How does a small helical protein get a grip on a surface that is mostly polar? This site mixes amides, hydroxyls and charges, all comfortable in water, with scattered hydrophobic side chains. Our target was a gammaproteobacterial 6-phosphogluconate dehydrogenase NADP-binding domain-containing protein. Every structure and outcome here was predicted computationally, and none was checked by experiment.

The target sequence: MKIGFVGLGNRGNAIAVNLLRAGHRLVINDLAREMQSNLEIQGAKWCDDLRLLAQGCEAVFTALPGPAEVEQVMLGDSGVFAGMAPGTSYIDLSTSSAKVAAVLAAAGAERGVRVVHAAMIGGVGNAREASLKLEVQGAAADLEACRPLLEQIAGEIVHLGPFA

The starting binder: SEEKIKELKKKLFEAYQKVIDLVHSEEEVEEAEFLKALKEAEDAAKELVEELKKEGDDEEADNVEYQHDQFMAGAHIKWDRKQ

In silico complex, binder last:
């Protein structure tokens, strides 16, 4: 499937490698504009425009340092949500806050986009080996829709319940 | 130094871009040209890793090595498919 991936630090890059190995097509971005040549050689396409990045994606991942960066990337007329179609999925792997998680869930619902937050438990080695533990918040139906993708990057998935 | 690391990162990025351009080229590319570009990327990556370790940035050095290994594997796969 076509997947957007925003946030390519050490774990994010490794997760993106695993998604490429699973046969997905990736459109990628990172705020730091660091080199991501290992993904690009495998066919990942860099896109500077986050709204454009999201167009045609069946799912979009974020793996950013914290909730402020997620809010910056996802919201607004130039953000990822603005390019996402109804019936697609947003998966946030970033460090969460209850405030930002609620804002993202509401923004997704307004557009008919499924939203889950999947907190990553594990280090870079676990990301590289697809053996992360994911602690997921979101509606059970949204988790089940995302589960095939989450199983490609994690060894364990635990549903913590809906957003607060 | 941070200035030297920045220079080495640019050198590595440019070396990687040459390899990417060769494997994505619609024109026929000689294997010797591809192998030369790979050698330049390998040398640039080693130099950056050595400087990062010298500066005590072992975590970034490890990440550069990982991404480099993934890049080289990807380059070989794309080259084989192009042939």

The binder presented its first and third helices. From the first, Leu12, Phe13 and Tyr16 gathered around target Met35, while Ile20 met target Ile41. The third ran from a salt bridge between binder Asp62 and target Arg128 to a contact between binder Lys78 and target Gln42. Substitutions always refer to the binder.

The first round changed tyrosine 16 to histidine and asparagine 63 to histidine, and was predicted to come out behind the starting design. His16 kept its neighbours and added a hydrogen bond to target Ser37; His63 added one to target Asn10. Perhaps these bonds did not repay the cost of displacing water, but the contacts did not explain the loss.

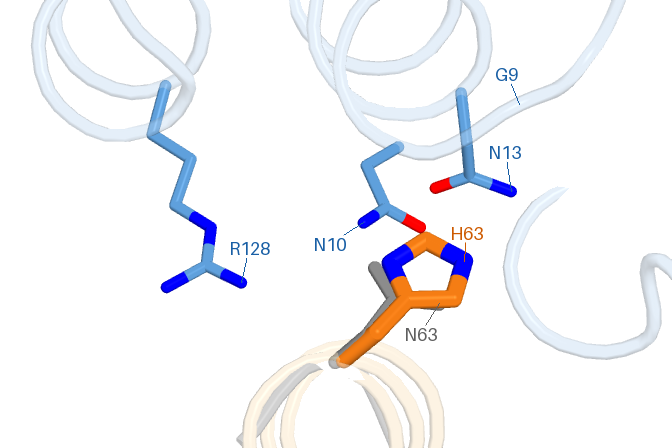
Asparagine 63 to histidine near target Asn10, Asn13 and Arg128, with the old side chain gray, the new one orange and target residues blue. The close-ups each come from a single predicted structure, whose polar contacts are dashed; the text counts only contacts that most of the models share.

For glutamine 67 to arginine, binding was expected to be stronger than the starting design's. Arginine preserved the packing against target Asn13 and Asn38 and added a hydrogen bond to Asn10. Its length and hydrogen-bond donors plausibly suited this cluster of amides. This variant became the running best.

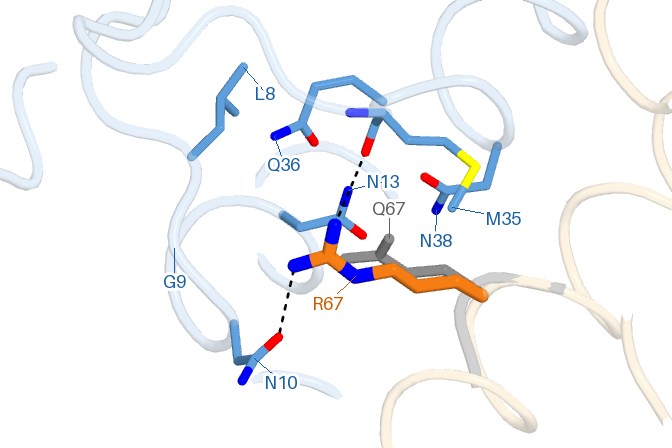
Glutamine 67 to arginine among target Asn10, Asn13 and Asn38.

Next came asparagine 63 to serine with aspartate 80 to alanine, and modelled engagement was reduced relative to the running best. Asn63 had rested against target Asn10 and hydrogen-bonded to Arg128. Serine held neither, and the binder sat differently. Position 80 had no lasting target contact in either form, so the responsibility remained unclear.

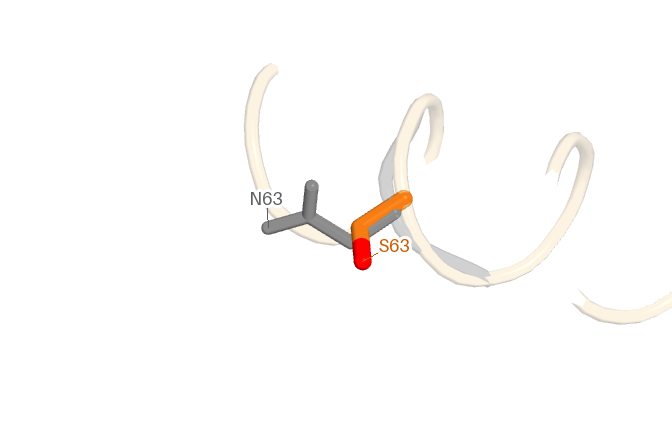
Asparagine 63 to serine, with the old binder laid onto the new pose and no target residue close enough to draw.

With leucine 12 to tyrosine and asparagine 63 to methionine, predicted binding worsened sharply. No reliable placement of the binder emerged. Methionine gave up the amide that had bonded to target Arg128, while tyrosine added bulk at a position no longer steadily touching the target. Either might have been disruptive.

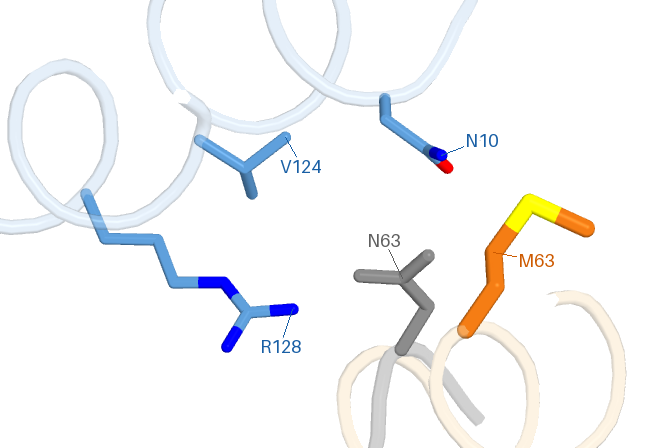
Asparagine 63 to methionine near target Asn10, Val124 and Arg128.

The variant carrying isoleucine 20 to threonine and phenylalanine 71 to tyrosine was predicted to bind less avidly than the running best. Thr20 kept target Ile41 but lost Ser37, and binder Lys78 left target Gln42. Tyr71 retained phenylalanine's partners, target Ser37, Asn38 and Ile41. Both substitutions brought hydroxyls toward a hydrophobic side chain, possibly a poor match.

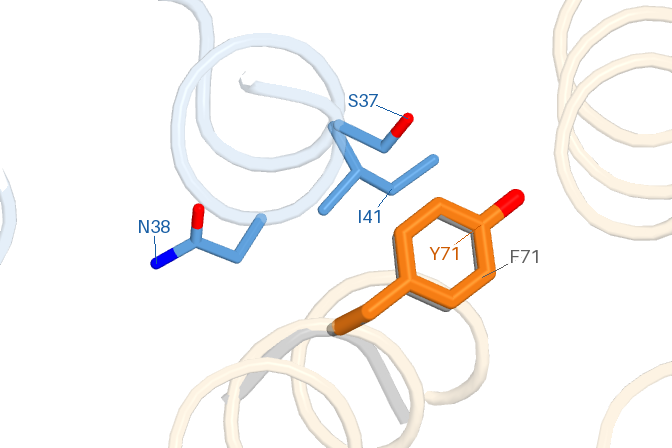
Phenylalanine 71 to tyrosine beside target Ser37, Asn38 and Ile41.

Glutamine 70 to lysine, together with lysine 78 to arginine, came out far behind the running best in the prediction, leaving no trustworthy arrangement to inspect. Gln70 had hydrogen-bonded to target Arg21, and Lys78 had leaned on target Gln42. Lysine facing arginine suggested charge repulsion, although this pairing could not establish that.

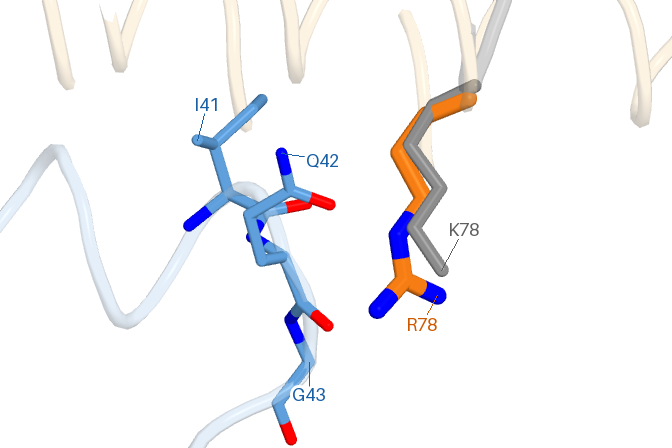
Lysine 78 to arginine, laid onto the earlier pose, near target Ile41, Gln42 and Gly43.

For aspartate 62 to threonine with lysine 78 to tyrosine, we expected weaker binding than the running best's. Neutral threonine surrendered the salt bridge and only grazed target Arg128. Tyr78 added a hydrogen bond to the backbone of target Gln42, but binder Gln70 lost its bond to target Arg21. The gains apparently failed to cover the losses.

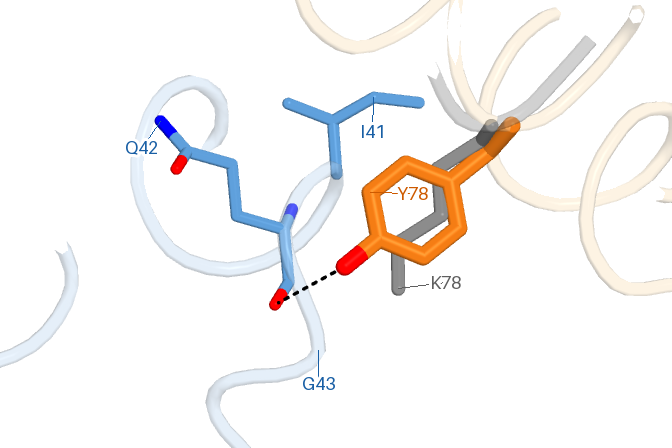
Lysine 78 to tyrosine beside target Ile41, Gln42 and Gly43.

The computed effect of valine 19 to phenylalanine and arginine 67 to leucine was reduced engagement. Phe19 packed against target Ile41, which valine had only brushed, but binder Ile20 lost that contact. Leu67 abandoned target Asn10, Asn13 and Asn38 for Met35. That fitted the idea that these amides preferred a polar partner, though both substitutions may have contributed.

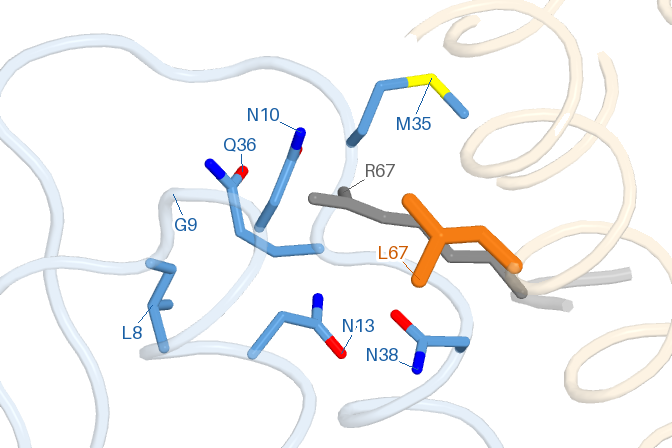
Arginine 67 to leucine near target Asn10, Asn13, Met35 and Asn38.

When we combined leucine 12 to histidine with phenylalanine 71 to tyrosine, predicted binding fell steeply. His12 only skimmed target Glu34 and Met35, binder Phe13 moved from target Met35 to Arg33, and Tyr71 again kept the ring's usual partners. These modest rearrangements hardly explained so large a loss.

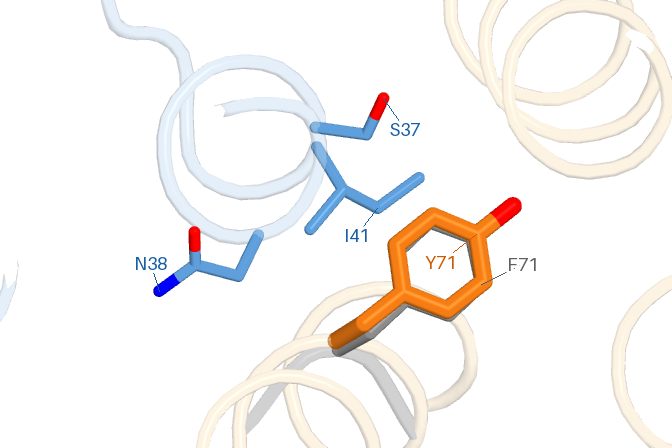
Phenylalanine 71 to tyrosine against target Ser37, Asn38 and Ile41.

The variant with glycine 74 to alanine and lysine 78 to glutamate was likely to bind about as well as the running best. Alanine's methyl turned a glancing contact into packing on target Gln42, while Glu78 let go of Gln42 and barely reached Ile41. The exchanges may have cancelled, and neither was kept.

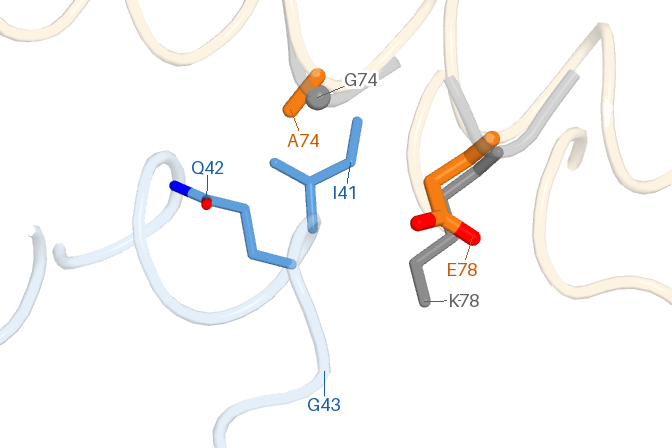
Glycine 74 to alanine and lysine 78 to glutamate near target Ile41, Gln42 and Gly43.

Phenylalanine 13 to glycine came out level with the running best in the prediction. Removing the ring ended its packing on target Met35, but binder Lys9 stepped in, and binder Glu60 gained a hydrogen bond to target Asn10. The ring therefore seemed dispensable, although without a gain the substitution was not adopted.

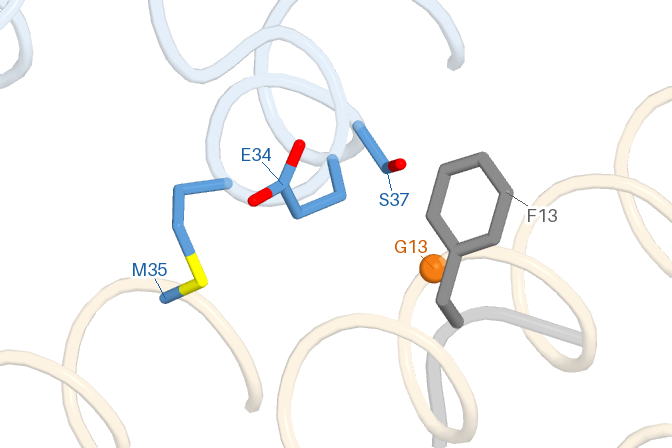
Phenylalanine 13 to glycine near target Glu34, Met35 and Ser37.

For glutamate 50 to aspartate with asparagine 63 to serine, expected binding was stronger than the running best's. Position 50, on the second helix, made no steady target contact before or after. Ser63 traded asparagine's bond to target Arg128 for one to Asn10, and binder Arg67 gained packing on target Met35 and a hydrogen bond to Gln36. Serine had earlier appeared in a losing pair, so its value seemed to depend on context. Both substitutions were carried forward.

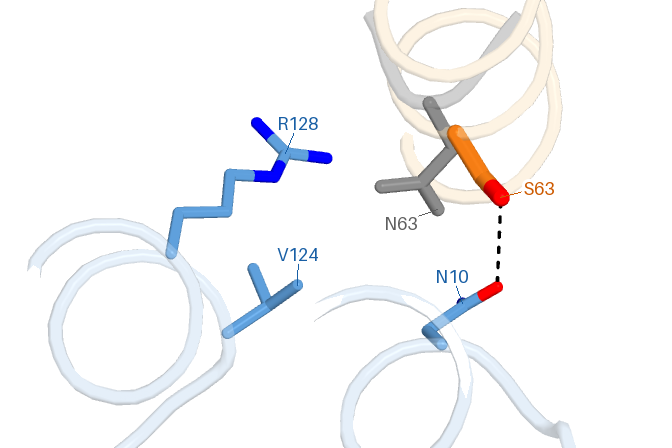
Asparagine 63 to serine near target Asn10, Val124 and Arg128.

Isoleucine 20 to phenylalanine greatly reduced modelled engagement. The ring reached target Glu40 as well as Ile41, but the binder shifted, pulling its Lys9 off target Met35 and its Ala75 off Ile41. The larger side chain probably could not fit without disturbing the rest of the interface.

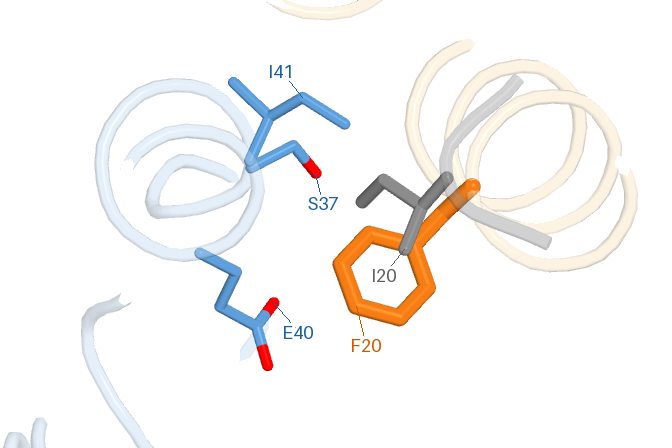
Isoleucine 20 to phenylalanine beside target Ser37, Glu40 and Ile41.

With glutamine 70 to valine and arginine 81 to lysine, predicted binding improved. Val70 gave up the hydrogen bond to target Arg21 and packed against Val17 and Asn38. Position 81 had no lasting target contact either way. Compact hydrophobic packing was thus the likelier explanation, though it was not tested alone. This pair joined the running best.

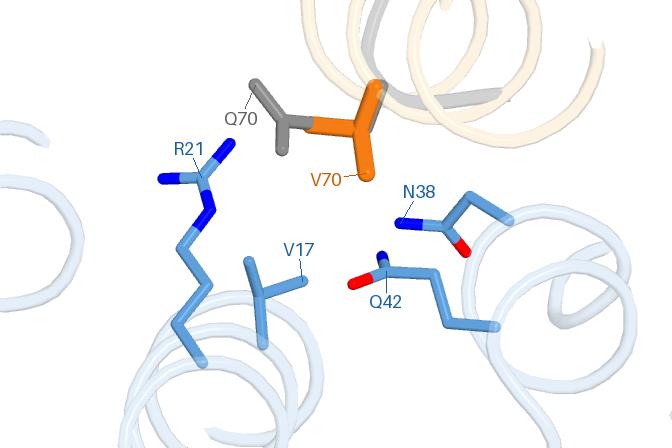
Glutamine 70 to valine near target Val17, Arg21 and Asn38.

The phenylalanine 71 to aspartate variant was predicted to bind far less avidly than the running best, and no dependable complex emerged. The ring had covered target Ser37, Asn38 and Ile41. A short, charged side chain presumably could not replace that surface and would be costly to bury.

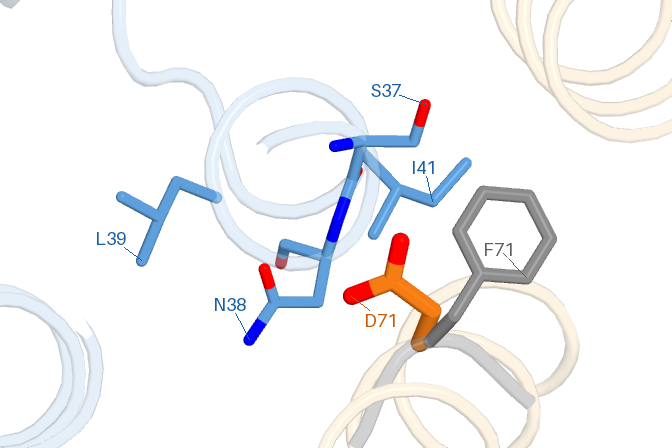
Phenylalanine 71 to aspartate, laid onto the earlier pose, near target Ser37, Asn38 and Ile41.

The best design overall therefore carried Asp50, Ser63, Arg67, Val70 and Lys81. It was predicted to bind far better than the start, with a confidently modelled interface.

Its sequence: SEEKIKELKKKLFEAYQKVIDLVHSEEEVEEAEFLKALKEAEDAAKELVDELKKEGDDEEADSVEYRHDVFMAGAHIKWDKKQ

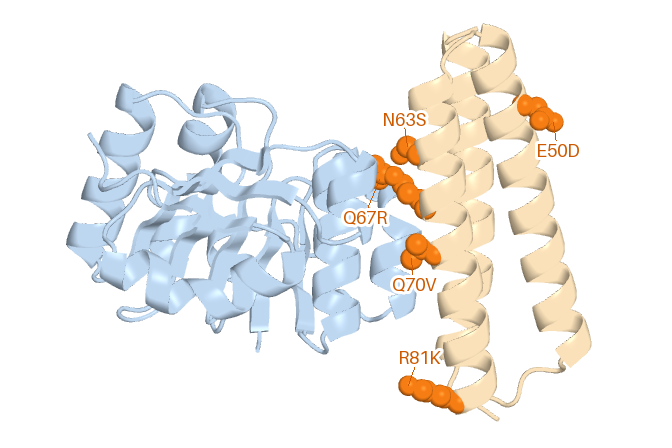
The final complex, with the target pale blue, the binder pale orange and side chains that differ from the start as orange spheres.

So what did this target want? The predictions favored a long hydrogen-bond donor, arginine, at binder position 67, reaching target Asn10 and Gln36. Beside it, they favored hydrophobic packing: phenylalanine at 71 and isoleucine at 20 against target Ile41, and, less certainly, valine at 70 against target Val17. Binder Asp62 and Tyr66 held target Arg128 in the best design, while serine at 63 bonded to target Asn10 only in a suitable setting. The ring at 13 appeared optional.

The clearest things to avoid were aspartate at 71 and an aromatic ring at 20. Tyrosine at 71, lysine at 70, leucine at 67, threonine at 62 and rings at 12 also looked unfavorable, but only in pairs. Throughout, the predictions favored added contacts mainly when the surrounding interface stayed seated.